Side-chain swaps in a minibinder against a Spo0A C-terminal domain protein

A surface that mixes charged side chains, hydroxyl groups and small nonpolar patches poses a problem of balance. A binder gains by covering nonpolar atoms, but it must also compensate the polar groups that it separates from water. The target here, a sporulation initiation factor Spo0A C-terminal domain-containing protein from Eubacteriales, presents such a surface across its helices and loops. All structures and outcomes below are computed, so statements about binding describe modelled interfaces that no experiment has tested.

The target sequence, which may be one domain of the protein, is: MNNITLALQGIGVPAHVVGYEYLKSALSICMDNPKAVYSMTTGLYPAIAKTHGTTPSKVERGIRHAIEICWDRCDISTLASTFGPIVGAREKRPANSEFIAALAEQLRMEADANAN

The starting design, a 93-residue minibinder, is: SFKEEFIKEFKEQIKILKKNLKEQWPDDPIDDEDAANFLRDDPGFFAKVVKDFAKKEGLKFSDEEIAQKMKEYLEINQEDDDIVEAAVEVVTR

Folding the sequences together gives this model.
């Protein structure tokens, strides 16, 4: 159904935190434009802020908080299968851009596989 | 020195970013620590500063060198580190 929603739920991003909605927007943007992760402060955060009627610093904070929650709670095998053995094995949460880029890439690969 | 000049330029670009964000988003409480948190994981900002600084100094970094430096900048875990020191480390190695 909604592959972004399924991916976030599958790794344990809680649907009730504001960062969940920000991450959905971030992933949608980055699936269409992989380079968006290289313009976090001047592009991605402001764009999400406009969409959600908030500010760039609140977007950054909300995403960071959502990632912290899922990184603390999700089992290691799920993180390794989603983010690979290096990023997924880290105890410290990845940077917002690392998380978004990796998850967006996996979603693009799954979309390409399903379309063929 | 090159290192001191890069530090000065990187800090100035952070101030410009902070000013522009406050002008565009006047209700956003962005202080120096918020700006640092933003930039810790923004390799594109880092790359732009490196390119602009290199141009001022009469230096050339190839697109491949810039791409590698962006990757290295992002790979540094900076939650407890100074982003200016991290950027200097990547540029000077």
């Amino acid at each position: 159904m909604n592959n972004i929603t399924l991916a976030l739920q599958g790794i344990g991003v809680p649907a009730h935190v504001v960062g969940y909605e920000y991450l959905k927007s971030a992933l949608s943007i980055c699936m269409d434009n992989p380079k968006a992760v290289y313009s976090m402060t001047t592009g991605l955060y402001p764009a999400i802020a406009k969409t959600h009627g908030t500010t760039p610093s609140k977007v950054e904070r909300g995403i960071r908080h959502a990632i912290e929650i899922c990184w603390d709670r999700c089992d290691i095998s799920t993180l390794a299968s989603t983010f690979g053995p290096i990023v997924g094995a880290r105890e410290k949460r990845p940077a917002n851009s690392e998380f978004i880029a990796a998850l967006a890439e996996q979603l693009r690969m799954e979309a390409d596989a399903n379309a063929n | 020195s090159f290192k001191e000049e890069f530090i000065k330029e990187f800090k100035e670009q952070i101030k410009i970013l902070k000013k522009n964000l406050k002008e565009q988003w006047p209700d956003d409480p962005i202080d120096d620590e918020d700006a640092a948190n933003f930039l810790r994981d923004d390799p594109g900002f880092f790359a732009k500063v490196v390119k602009d600084f290199a141009k001022k100094e009469g230096l050339k970094f190839s697109d491949e060198e810039i791409a590698q430096k962006m990757k290295e900048y992002l790979e540094i875990n900076q939650e407890d580190d100074d982003i200016v020191e991290a950027a200097v480390e990547v540029v000077t190695r």

In the starting model, binder W25 lies against target P46, A49 and P56, and D28 in the same binder loop hydrogen-bonds to target T55 and S57. On the binder's second helix, D34 forms a salt bridge with target R61, F38 covers target T41, P56, S57 and E60, and D41 meets target A95, N96 and S97. Binder D42 hydrogen-bonds to target T41, while M70 and L74 on the binder's fourth helix reach target Y38 and E98, respectively. Each trial modifies the best design so far, called the working design, and is compared with it.

Trial 1 makes the swap D28F, and the variant ranks far worse. The binder's loop aspartate hydrogen-bonds to target T55 and S57, including the S57 backbone, whereas the variant cannot be placed reliably on the target. A phenyl ring cannot replace those bonds, which probably explains the loss. The starting design remains the working design.

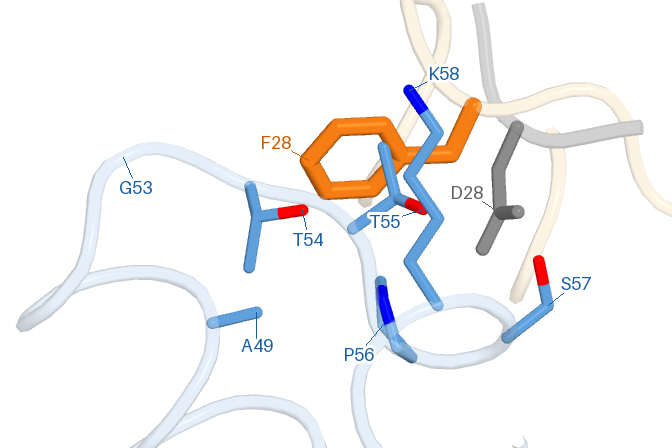
D28F is laid onto the earlier pose near target T55, P56 and S57, with the old side chain gray, the new one orange and target residues blue. Here and below, any dashes link polar atoms that lie close in one sampled model; only those that persist from model to model count as bonds in the text.

Trial 2 introduces M70Y, and predicted affinity is higher. The methionine on the fourth helix rests against target Y38, while the tyrosine only grazes target S97. Elsewhere, binder L21, P29 and N37 gain contact with target P56, K58 and R64, respectively, so the benefit may come from a change in how the whole binder sits. M70Y is carried forward.

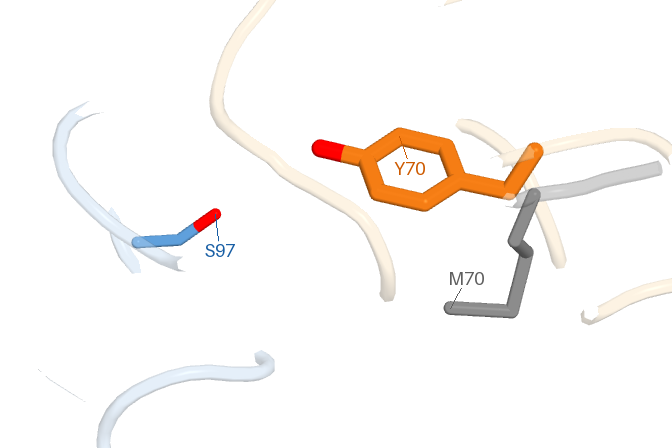
M70Y is shown beside target S97, with the old binder laid onto the new pose.

Trial 3 combines D27E, D34T, D41A and E79Q, which together rank worse. Threonine at binder position 34 gives up the salt bridge to target R61. Alanine at 41 removes a negative charge near target E60 but loses contact with target N96. Binder positions 27 and 79 make glancing contact at most, and binder L21 and P29 lose their new contacts. The missing salt bridge is a plausible cause, although no swap is isolated.

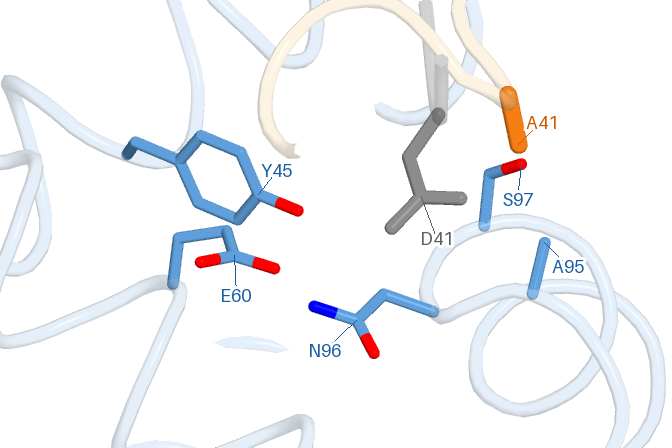
D41A is shown among target Y45, E60, A95, N96 and S97.

Trial 4 brings in F10M, W25F, P29E and D41S, and the design ranks better. Serine at binder position 41 removes the charge beside target E60, keeps contact with target N96 and hydrogen-bonds to target Y45. Phenylalanine at 25 covers nearly the same patch as tryptophan, giving up only target T55. Binder E29 bonds through its backbone to target R61, replacing the proline's contact with target K58, while position 10 stays off the interface. Binder L17, R40 and D42 also gain contacts. Relief of charge repulsion may contribute, but the credit belongs to the set, and all four swaps enter the working design.

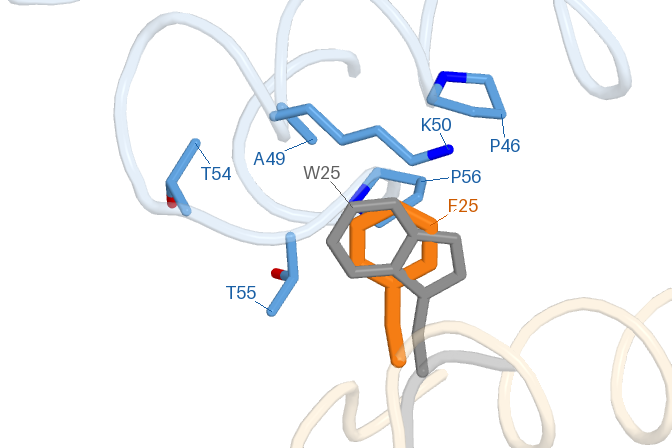
W25F is shown with target P46, A49, K50, T55 and P56.

Trial 5 tests D27E, D28L, E29K and D34V, and predicted affinity is far lower. The model finds no dependable binding arrangement. The swaps remove both the carboxylate that engages target T55 and S57 and the one that pairs with target R61, and they add a positive charge near that arginine. Any of these changes could contribute.

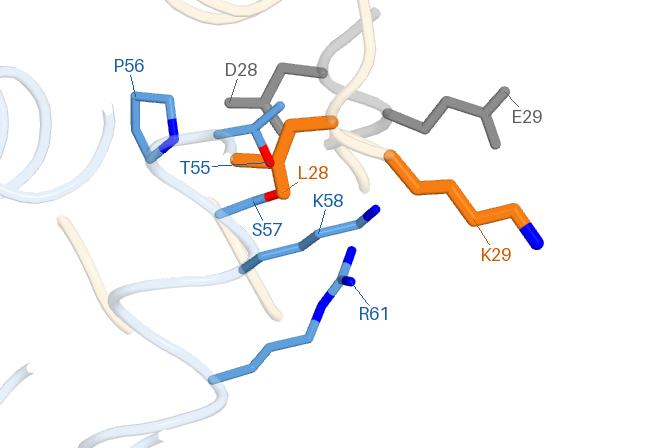
D28L and E29K are laid onto the earlier pose near target T55, S57, K58 and R61.

In trial 6, A36E ranks far worse. Neither side chain at this position on the second helix makes lasting contact with the target. Elsewhere, binder R40 leaves target A95, and binder E79 pairs with target R93 while approaching the like-charged target E68. These mixed changes do not explain so large a drop.

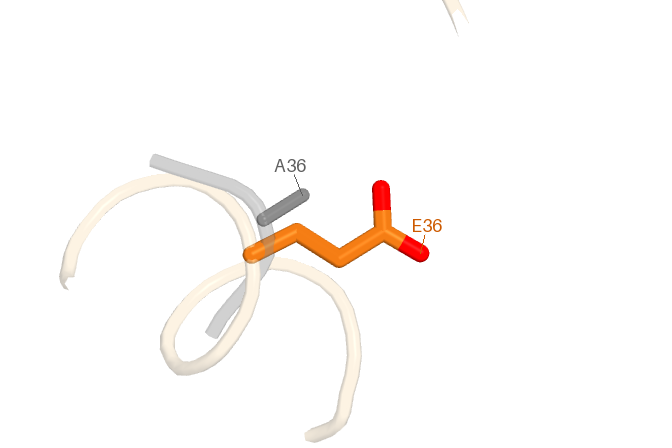
A36E is shown with no target residue close enough to draw.

Trial 7 makes the swap R40K, giving lower predicted affinity. The arginine on the binder's second helix hydrogen-bonds to the backbone of target R93 and lies against target A95. Lysine does neither and sits near the positive target K92, while binder D42 and P43 lose contact with target S39 and V37. It appears to keep the cost of a positive charge without arginine's compensating contacts.

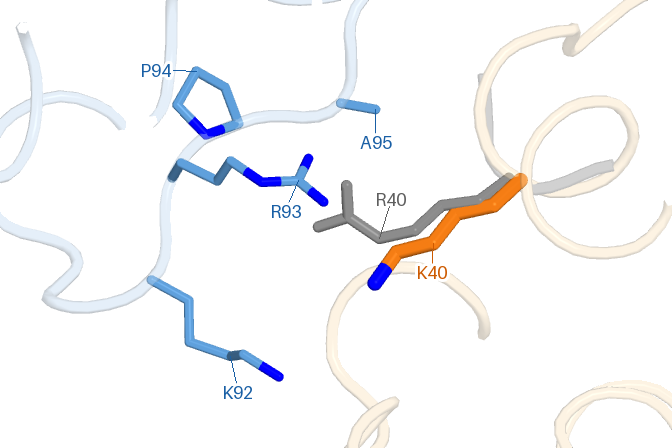
R40K is shown beside target K92, R93, P94 and A95.

Trial 8 combines L21A, E29M, E33K and E79G, and the ranking is essentially unchanged. Alanine at binder position 21 no longer reaches target P56, and lysine at 33 turns a salt bridge with target R64 into a meeting of like charges. Methionine at 29 keeps the backbone bond to target R61 and adds one to target S57, while position 79 remains out of contact. The lost interactions may be minor or offset by gains, such as binder L17 reaching target T42. None of these swaps is kept.

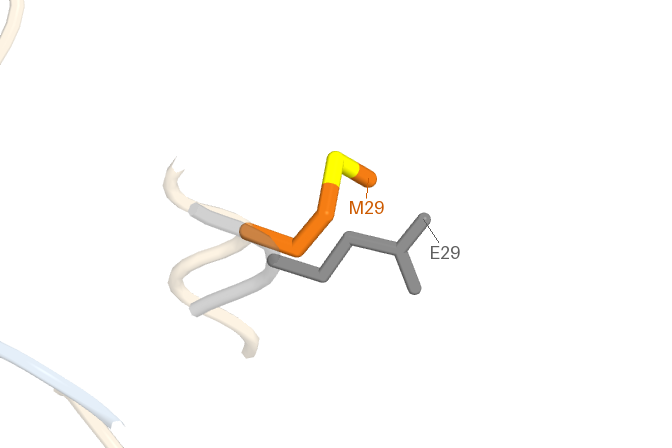
E29M is shown without target residues, none being near enough to draw.

With L21I, F25Y, F38Y and L74F in trial 9, predicted affinity is much lower. Binder Y38 gains a hydrogen bond to the backbone of target T41, but binder Y25 leaves target P46, A49 and K50. Binder I21 loses target P56, and binder F74 keeps target A95 while losing R90 and E98. An added hydroxyl may suit the largely nonpolar patch around position 25 poorly, though the effects cannot be separated.

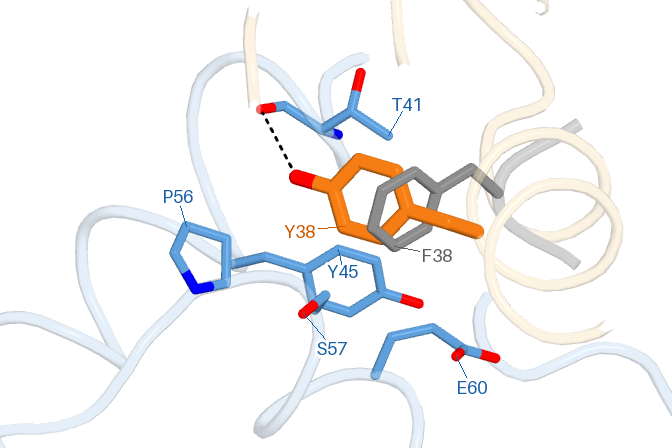
Binder swap F38Y is shown with target T41, Y45, P56, S57 and E60.

Trial 10 pairs R40Y with D80I, and the result ranks better. Tyrosine keeps the contact with target A95 and, although it loses the bond to the target R93 backbone, removes a positive charge from beside that arginine. Isoleucine at binder loop position 80 only brushes target K92. Binder N37, N77 and Q78 gain contacts with target R93, K92 and R90, respectively, as binder L74 lets go of target R90 and A95. The pair seems to fit this basic target loop better, and both swaps are carried forward.

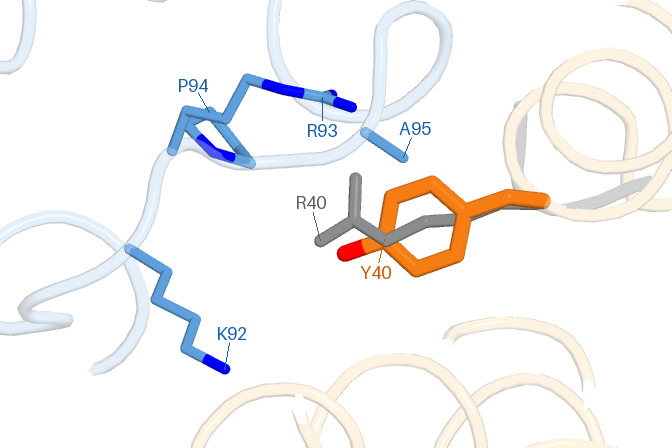
R40Y is shown alongside target K92, R93, P94 and A95.

Trial 11 introduces D34Y, which ranks far worse. Tyrosine hydrogen-bonds to target E60 and the S57 backbone but forfeits the salt bridge to target R61. Binder E29 also loses its bond to that arginine, and binder N37 no longer lies against target E60 and R64. New hydrogen bonds apparently cannot make up for losing a compact, charged partner for target R61, consistent with trials 3 and 5.

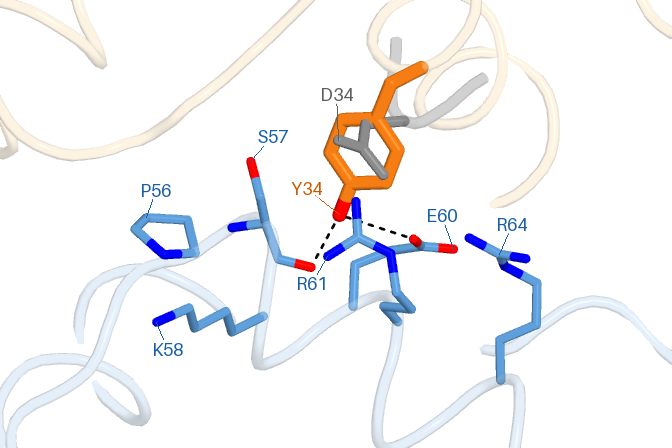
D34Y is shown among target S57, E60, R61 and R64.

In trial 12, Q68E leaves predicted affinity about the same. This position on the binder's fourth helix has no persistent target contact as either an amide or a carboxylate, which may be why the charge is tolerated. The working design keeps its glutamine.

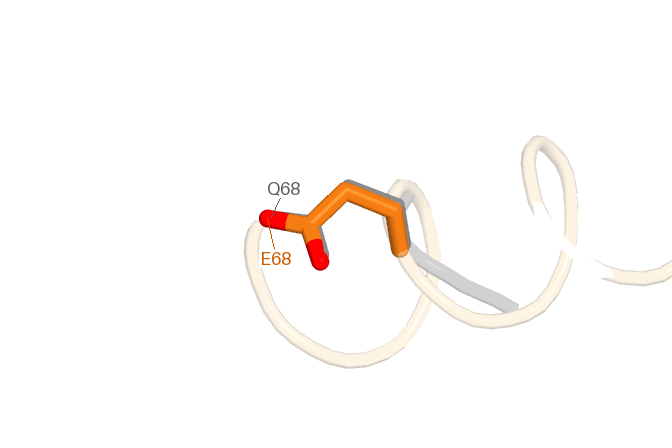
Q68E is shown with no target residue within drawing distance.

Trial 13 tests Y40F, and predicted affinity is lower. Both rings rest on target A95, and the only contact lost is between binder D34 and target S57. The comparison favors the tyrosine hydroxyl, but it has no identified partner on the target, so the reason is unclear.

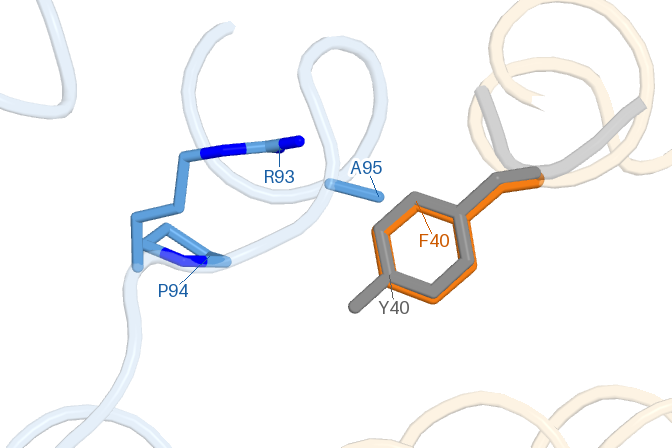
Y40F is shown near target R93, P94 and A95.

Trial 14 makes the swap L17K, and the design ranks far worse. The leucine on the binder's first helix lies against target T41, and with lysine no trustworthy complex is predicted. The likely difficulty is the cost of burying a charge in place of a nonpolar contact, although the binder's own fold could also suffer.

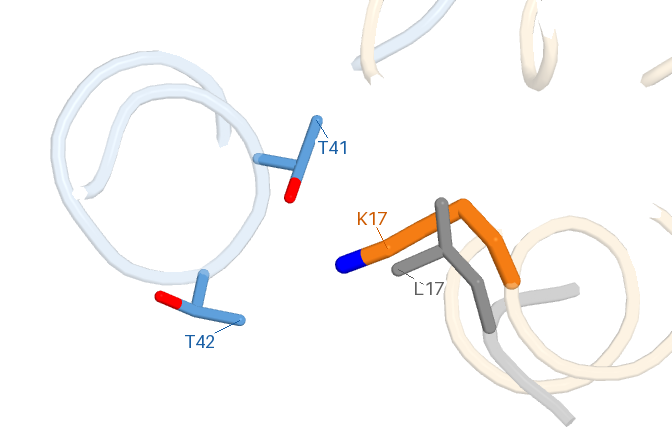
L17K is laid onto the earlier pose beside target T41 and T42.

In trial 15, S41T ranks worse. Threonine preserves the hydrogen bonds to target Y45 and S97 but leans on target Y45 instead of N96, and binder D34 loses contact with target S57. The extra methyl group may shift the second helix in a space better fitted to serine.

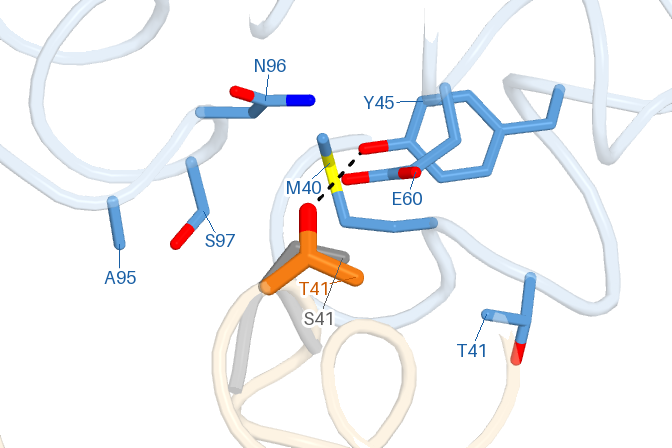
Binder swap S41T is shown with target Y45, E60, N96 and S97.

Trial 16 combines Q24E, F25Y, Y40M and D42I, and predicted affinity is far lower. No reliable bound arrangement emerges. Isoleucine cannot reproduce the hydrogen bonds from binder D42 to the target M40 backbone and T41, making it a reasonable suspect. However, the binder rings facing target P46 and A95 change too, as does the glutamine that skims target K50, so the cause remains unresolved.

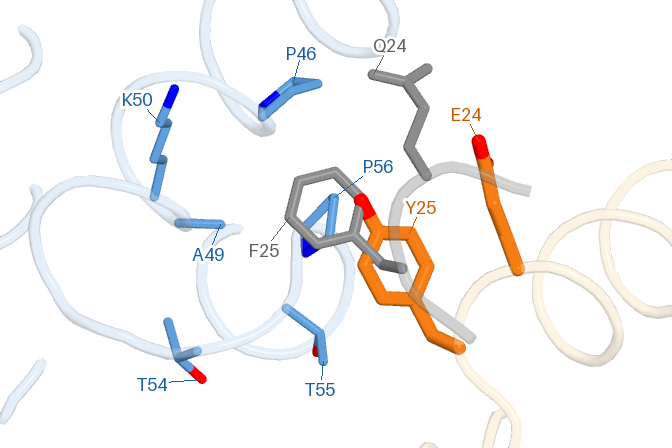
F25Y and Q24E are shown with target P46, A49, K50, T55 and P56.

The best design overall is the working design from trial 10, carrying F10M, W25F, P29E, R40Y, D41S, M70Y and D80I. It ranks far better than the start, and its interface is modelled with confidence. Its sequence is: SFKEEFIKEMKEQIKILKKNLKEQFPDDEIDDEDAANFLYSDPGFFAKVVKDFAKKEGLKFSDEEIAQKYKEYLEINQEIDDIVEAAVEVVTR

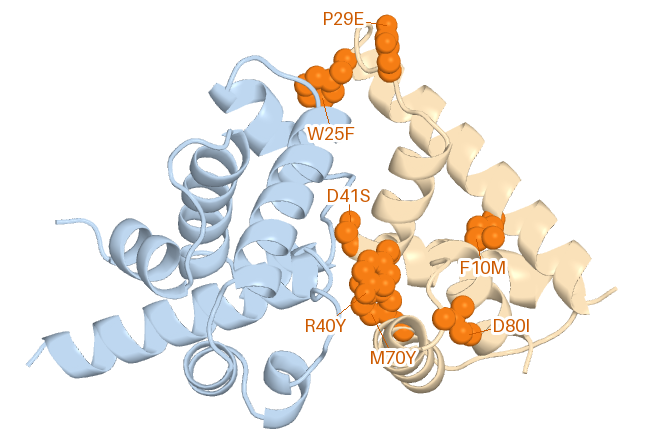
The final complex is shown with the target pale blue, the binder pale orange and side chains that differ from the start as orange spheres.

The predictions favor a binder that offers short carboxylates to specific polar sites: D28 to target T55 and S57, and D34 to target R61. Binder D42 seems to serve target M40 and T41 similarly, though it is never tested alone. Around these, the models favor nonpolar cover from binder L17 on target T41 and, with evidence only from combined swaps, F25 on the target P46, A49 and P56 patch and F38 between target T41 and E60.

At binder position 41, near target Y45 and E60, the predicted preference is for a small, neutral serine. Tyrosine is favored at 40, beside the target's basic loop, and at 70, where it hydrogen-bonds to target S97 in the final model. The predictions argue against bulky replacements for the interface aspartates, lysine at 17 or 40, branching at 41, and glutamate at 36, even though that position makes no lasting contact with the target.